# Designing a minibinder for a Corynebacterium SRPBCC protein

A tryptophan on one of the target's strands marks this binding site, surrounded by tyrosines and acidic loops, with a methionine-bearing tail nearby. The target is an SRPBCC domain-containing protein from Corynebacterium sp., possibly a single domain of it.

Target sequence: MTTREPTGYLSTGPVWPELIITRRIAHVIDAVWNQITDPELLDTWYGTFAGDPAGGEVTVTTHEVPDAPGTARIDHCEAPHALAVTLQSPAGEWVLSVTLSAEGDDTDLEFRQRLDGLEYAARDLGPGWEYYLDKLVMSLAGEDVATLQWDDYHPVLCEHYDCAHPEEPGQMPEEN

The starting binder is a helical protein of 79 residues: SYKDLSKKERVKVVYNILKKHAPVKSRKLVRVVVKKYRKFKKSDASVKSLKKFIQALEQILKYLGPGYTKPLKELKKLL

In silico complex, binder last:
Amino acid sequence: MTTREPTGYLSTGPVWPELIITRRIAHVIDAVWNQITDPELLDTWYGTFAGDPAGGEVTVTTHEVPDAPGTARIDHCEAPHALAVTLQSPAGEWVLSVTLSAEGDDTDLEFRQRLDGLEYAARDLGPGWEYYLDKLVMSLAGEDVATLQWDDYHPVLCEHYDCAHPEEPGQMPEEN
Amino acid sequence: SYKDLSKKERVKVVYNILKKHAPVKSRKLVRVVVKKYRKFKKSDASVKSLKKFIQALEQILKYLGPGYTKPLKELKKLL
Repeated sequence: MTTREPTGYLSTGPVWPELIITRRIAHVIDAVWNQITDPELLDTWYGTFAGDPAGGEVTVTTHEVPDAPGTARIDHCEAPHALAVTLQSPAGEWVLSVTLSAEGDDTDLEFRQRLDGLEYAARDLGPGWEYYLDKLVMSLAGEDVATLQWDDYHPVLCEHYDCAHPEEPGQMPEEN
Repeated sequence: SYKDLSKKERVKVVYNILKKHAPVKSRKLVRVVVKKYRKFKKSDASVKSLKKFIQALEQILKYLGPGYTKPLKELKKLL
């Protein structure tokens, strides 16, 4: 179970390029929705948030960088089907959305991230979201998300998410 | 230990960690990282200055996932 097949792709959509990842999840839509939007349930696989989402903004703290909480603007929330957020950082905005639809007792999940100006980062963002979405599924099943190994996703999945871009990626400048 | 290094050696060690573990491939993200590194390079390179640099990198990298946090882990070992 250490080798993953990619579940996403890069869209060349009419307005913005996007990173798109999909999952069929063997849980009902309300359970999946709560696992993403309840701060205690989110904390089992990603991080948490504080504040009232009805105010349009919350403070997010990730497991990966717990010392750097940040602002998430709630762009759209229509329970249990759609959540769109914008995460703020010094390097720009991270525009994310999740759409859920019921498929019998299962849930179809579609994750999207706008890549406008982030196309070169997609080779790392794709494996990152594959990893976190697998943690979401594990957390719903009551499985230990800490057993998931980052080395099974990166760099092995990076090439699948490489954008076709004419320029070389960025590098640190030379120094002595 | 970092405290035993000269200023020049401290700057070089930090640079080598960034170069080896380049946290991003995006020119926009690398540019922001380089801006913060240059501020650290112009500083006294104290433990306090290194902590400020690490904090700045945390703000840049916090939503990018495990592939981008490796240089943070290496820099924190210097503290």

Nothing here is measured in an experiment: both structures and binding effects are computed predictions. Each candidate carries one mutation and is compared with the running best, initially the starting binder.

## 1. Position 67, leucine

What happens with G67L, in the binder's fourth helix? Predicted affinity is far lower. The glycine only grazes target W150, and with leucine no reliable binding arrangement emerges. There may be little room for a side chain here.

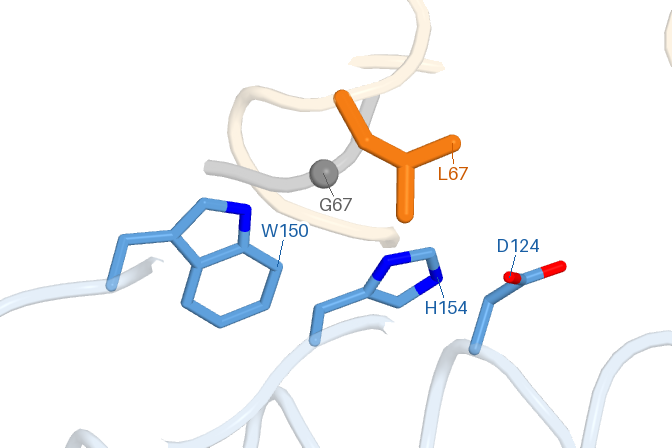
G67L near target D124, W150 and H154, with the old side chain gray, the new one orange and target residues blue. In every panel, a dashed line is a polar contact in that particular model; the text counts only contacts that most of the models share.

## 2. Position 67, glutamate

How does the charged alternative, G67E, fare? It is strongly disfavored by the calculation. The light touch on target W150 again gives way to an uncertain placement. Since greasy and acidic replacements both lose, glycine's small size or backbone freedom probably matters.

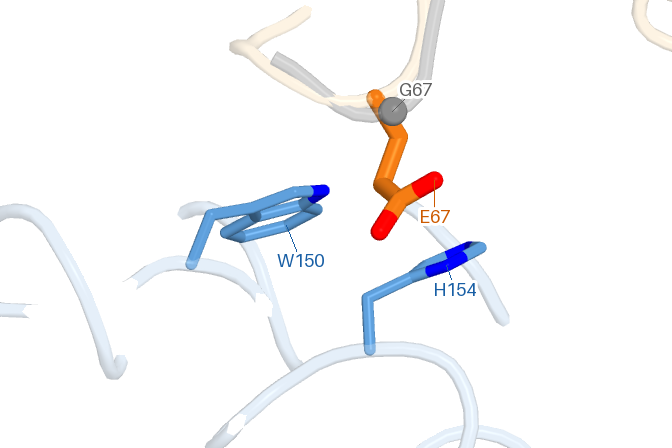
G67E laid onto the earlier pose, beside target W150 and H154.

## 3. Position 19, arginine

What follows from K19R in the first helix? Predicted affinity drops sharply. The lysine hydrogen-bonds to the backbone of target M172 and forms a salt bridge with E174, whereas the arginine variant cannot be placed confidently. The charge is preserved, so arginine's broader tip may be responsible.

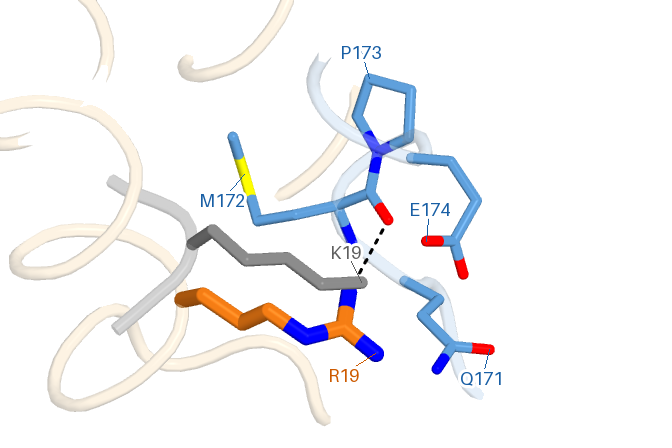
K19R beside target Q171, M172, P173 and E174.

## 4. Position 65, aspartate

What about G65D, in the loop before the fourth helix? The calculation disfavors it heavily. Glycine brushes target E64 and Y132; aspartate leaves the binding geometry unresolved. Crowding, lost flexibility or repulsion from this acidic surface could each contribute.

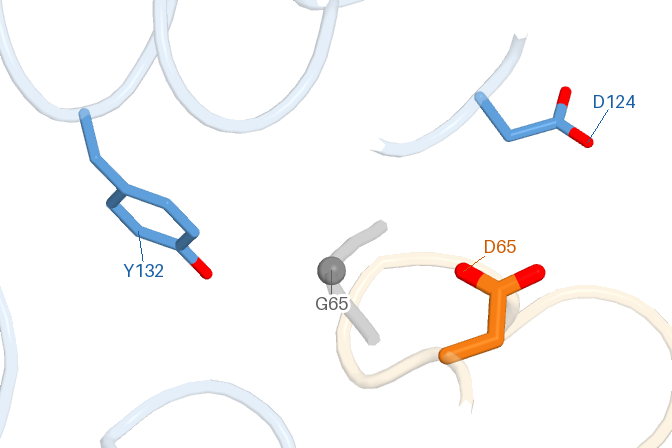
G65D laid onto the earlier pose, near target D124 and Y132.

## 5. Position 66, lysine

How does P66K affect the start of the fourth helix? Predicted affinity is much lower. Proline nestles against target E64, Y131 and W150, while lysine yields no dependable pose. A rigid ring probably suits these aromatic neighbors better than a flexible, charged chain.

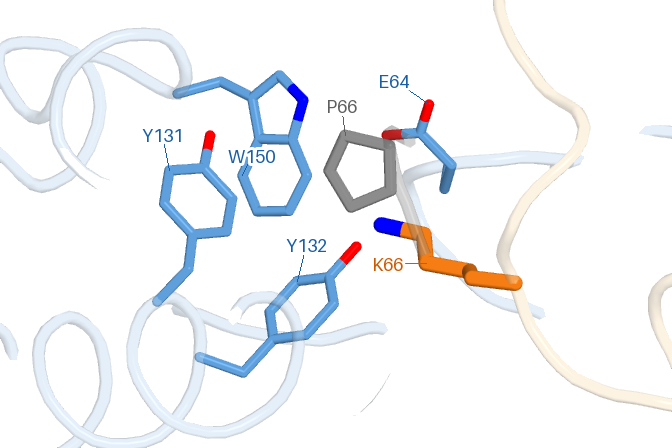
P66K laid onto the earlier pose, among target E64, Y131, Y132 and W150.

## 6. Position 15, arginine

What does Y15R do in the first helix? It is strongly favored by the calculation and becomes the running best.

Tyrosine lies along the target's tail from M172 to E175, hydrogen-bonding to the backbone of P173 and E175. Arginine makes no persistent target contact in this model. Elsewhere, binder K28 and V32 now meet target E119, and binder L29 meets Y120. Binder K41 loses its salt bridge to target E175, and binder I60 leaves P90. Positive charge might suit this acidic target, but the contacts at position 15 do not explain the gain.

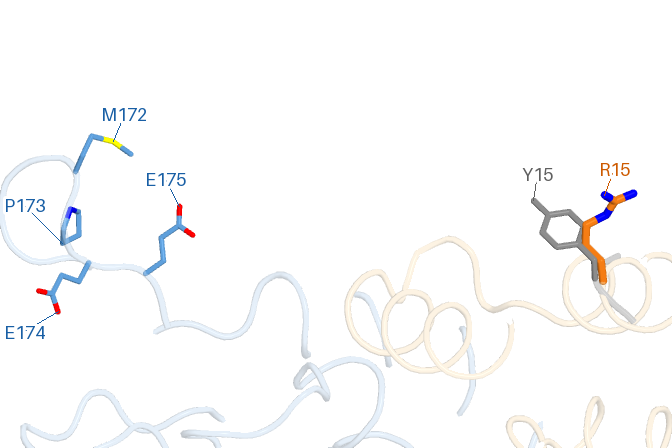
Y15R beside target M172, P173, E174 and E175.

## 7. Position 69, serine

With R15 carried forward, what comes of T69S in the fourth helix? Predicted affinity falls a long way. Threonine hydrogen-bonds to target E64 and rests against E64 and V65; the serine variant has no trustworthy placement. Serine keeps the hydroxyl, so the missing methyl group may supply packing or orient that bond.

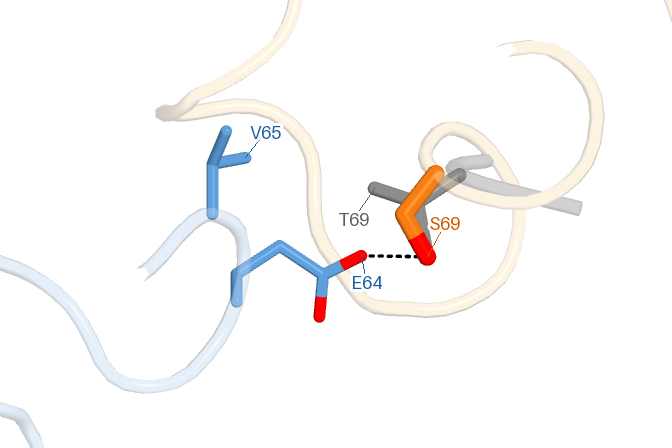
T69S beside target E64 and V65.

## 8. Position 31, leucine

How is R31L received in the second helix? The calculation strongly disfavors it. Arginine only skims target E119, and leucine has no lasting contact. Binder K28 and V32 lose E119, while L29 trades target Y120 for A121, among other rearrangements. Arginine's charge may help draw this helix toward the acidic loop.

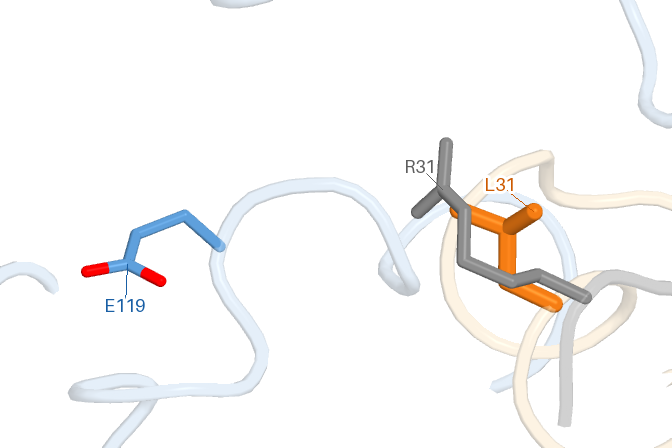
R31L near target E119.

## 9. Position 63, asparagine

What results from Y63N, in the loop after the third helix? Predicted affinity is far lower. Tyrosine fits against target T62, L87 and W94. Asparagine keeps L87, touches G70 and hydrogen-bonds to the backbone of T71 and Q88, but the binder shifts and its S26 loses a hydrogen bond to target D124. The new polar bonds apparently cannot replace the ring's packing.

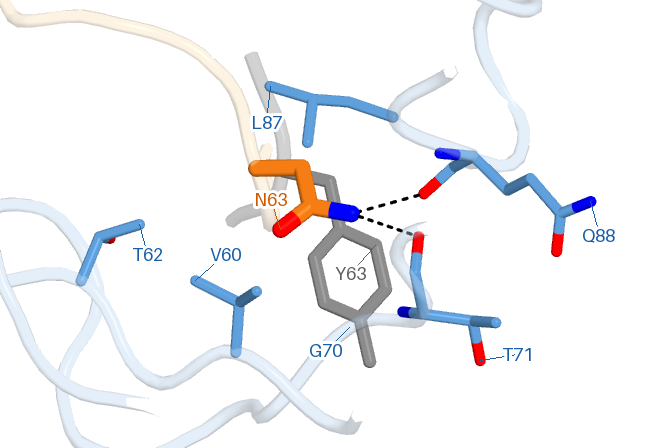
Y63N with the old binder laid onto the new pose, near target V60, T62, G70, T71, L87 and Q88.

## 10. Position 64, phenylalanine

What about the neighboring loop mutation, L64F? It is heavily disfavored by the calculation. Leucine contacts target W94 and Y120 while its backbone hydrogen-bonds to Y132. Phenylalanine produces no convincing pose, suggesting that hydrophobicity alone is insufficient and shape matters.

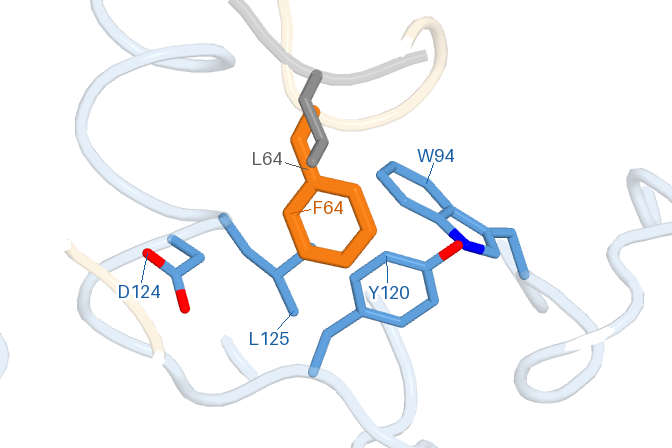
L64F laid onto the earlier pose, among target W94, Y120, D124 and L125.

## 11. Position 28, arginine

How does K28R play out in the second helix? Predicted affinity is essentially unchanged, so lysine stays. Lysine leans on target E119. Arginine also reaches A91, D116 and Y120, forming a salt bridge with D116 and hydrogen bonds to the backbone of A91 and E119. However, binder V32 loses target E119 and binder I60 loses its backbone bond to Y120, so gains and losses may cancel.

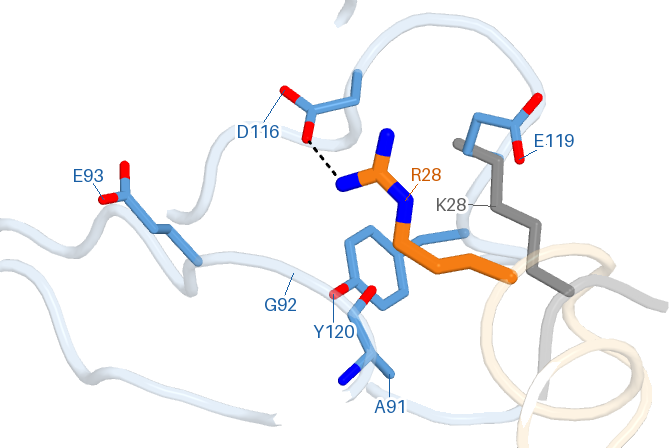
K28R with the old binder laid onto the new pose, near target A91, D116, E119 and Y120.

## 12. Position 25, methionine

What does K25M do in the loop between the first two helices? Predicted affinity is higher, and this candidate becomes the running best.

Lysine lies against target R123, whereas methionine makes a backbone-to-backbone hydrogen bond with G170. Binder K19, A22 and V24 gain contacts with target M172, Q171 and H154 respectively, though binder V32 leaves A91. The G170 bond needs no methionine, since lysine makes it in the starting design. Removing a positive charge beside R123 may help the loop settle.

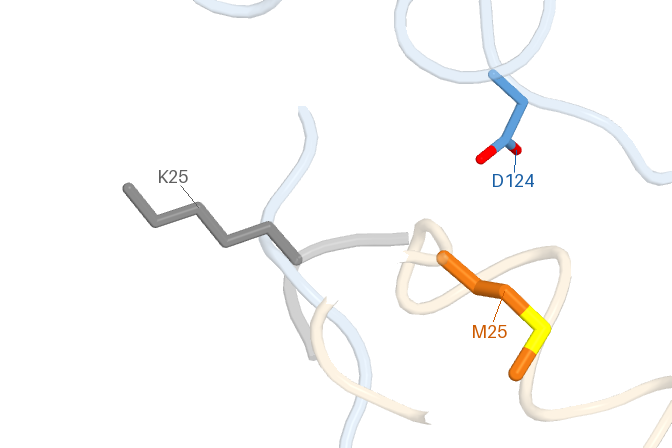
K25M with the old binder laid onto the new pose, near target D124.

## 13. Position 24, alanine

With R15 and M25 in place, what follows from V24A at the end of the first helix? The calculation has no real preference, and valine stays. Alanine gives up valine's packing against target H154 but keeps the backbone hydrogen bond to it, so that packing seems dispensable.

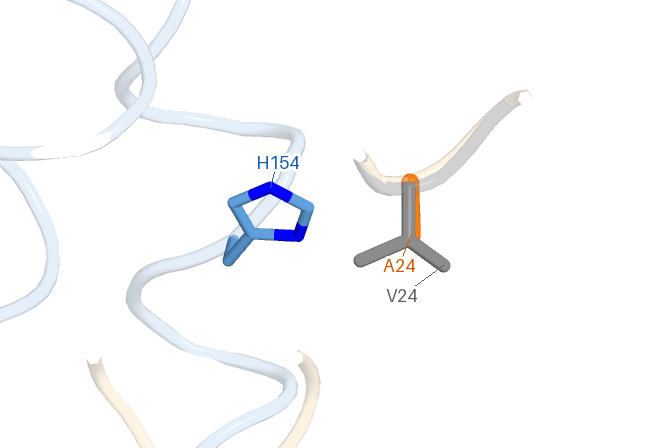
V24A beside target H154.

## 14. Position 64, asparagine

How does L64N fare in the binder's loop? Predicted affinity is much lower. Leucine now touches target W94, Y120 and D124 and retains its backbone bond to Y132; asparagine leaves the placement in doubt. With both a larger aromatic and a similarly sized polar residue losing, this spot appears to need leucine's shape and nonpolar character together.

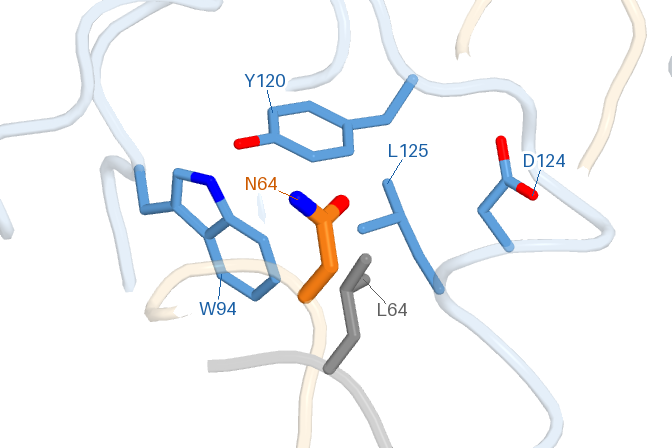
L64N laid onto the earlier pose, among target W94, Y120, D124 and L125.

## 15. Position 15, tyrosine

What happens when R15Y restores the original residue? Predicted affinity hardly moves, and arginine stays. In the running best, arginine contacts target M172 and E175, hydrogen-bonds to the backbone of P173 and forms a salt bridge with E175. Tyrosine keeps all but the salt bridge, and binder T69 gains packing against target E64. Arginine's earlier advantage therefore seems to depend on context, vanishing once M25 is present.

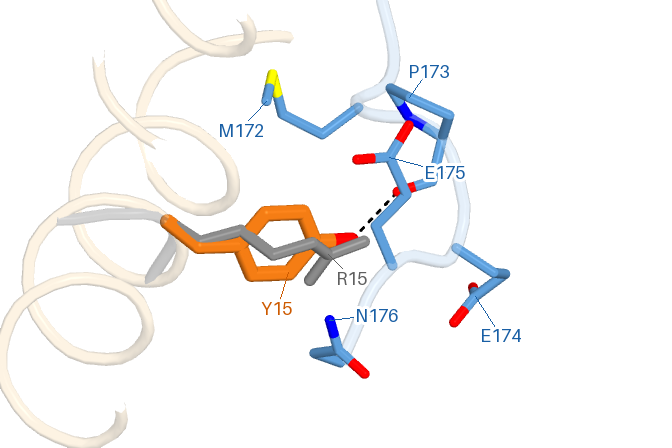
R15Y beside the target's tail from M172 to N176.

## 16. Position 15, glutamate

And what of reversing the charge with R15E? Predicted affinity stays about level, leaving the running best unchanged. Glutamate gives up arginine's contacts and merely grazes target E175, while binder I60 regains target P90. Neither positive charge nor tail contact at position 15 appears necessary in this background.

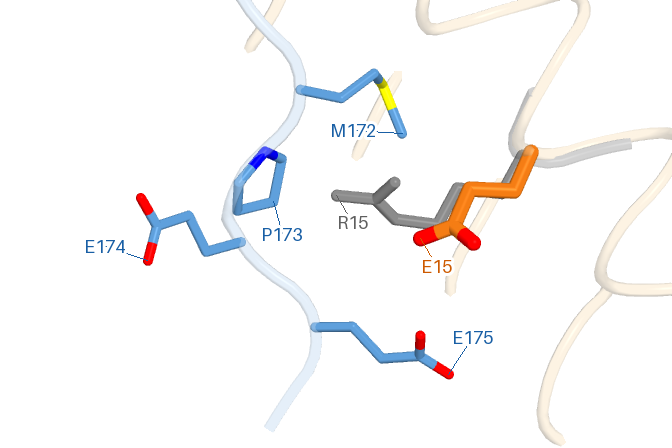
R15E beside target M172, P173, E174 and E175.

## The resulting design

The overall best is candidate 12, carrying Y15R and K25M. Its predicted affinity is far higher than the starting binder's, and its interface is modelled with confidence.

Final sequence: SYKDLSKKERVKVVRNILKKHAPVMSRKLVRVVVKKYRKFKKSDASVKSLKKFIQALEQILKYLGPGYTKPLKELKKLL

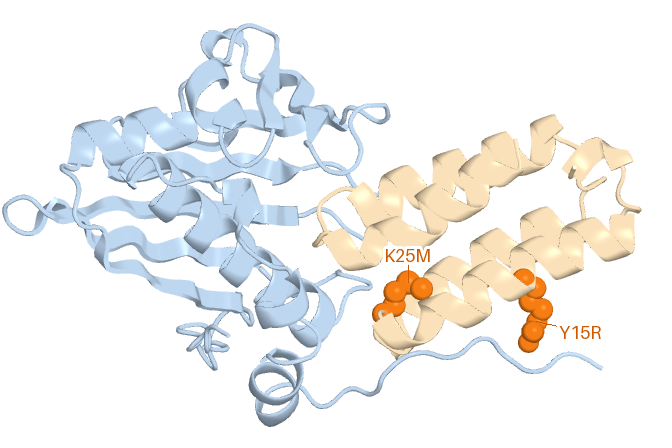
The final complex, with the target pale blue, the binder pale orange and the side chains that differ from the start as orange spheres.

## What does this target want?

The predictions favor preserving the binder's segment from 63 to 69. That means an aromatic Y63 against target L87 and W94, an aliphatic L64 between W94 and Y120, glycines at 65 and 67, P66 against Y131 and W150, and T69 bonding to E64. Every mutation tried in this segment is strongly disfavored, so avoid adding side chains to the glycines or replacing fitted nonpolar surfaces with polar ones.

Toward the target's tail and acidic loop, the calculations prefer methionine to lysine at binder position 25, arginine to leucine at 31 and, in the starting background, lysine to arginine at 19. Binder L18, V34 and Y37 surround target M172, although their importance is untested.

Positions 24 and 28 tolerate the similar residues tried, and position 15 accepts arginine, tyrosine or glutamate once M25 is present. Avoid choosing a side chain simply because it adds hydrogen bonds or salt bridges: at 28 and 63, such additions bring no predicted gain.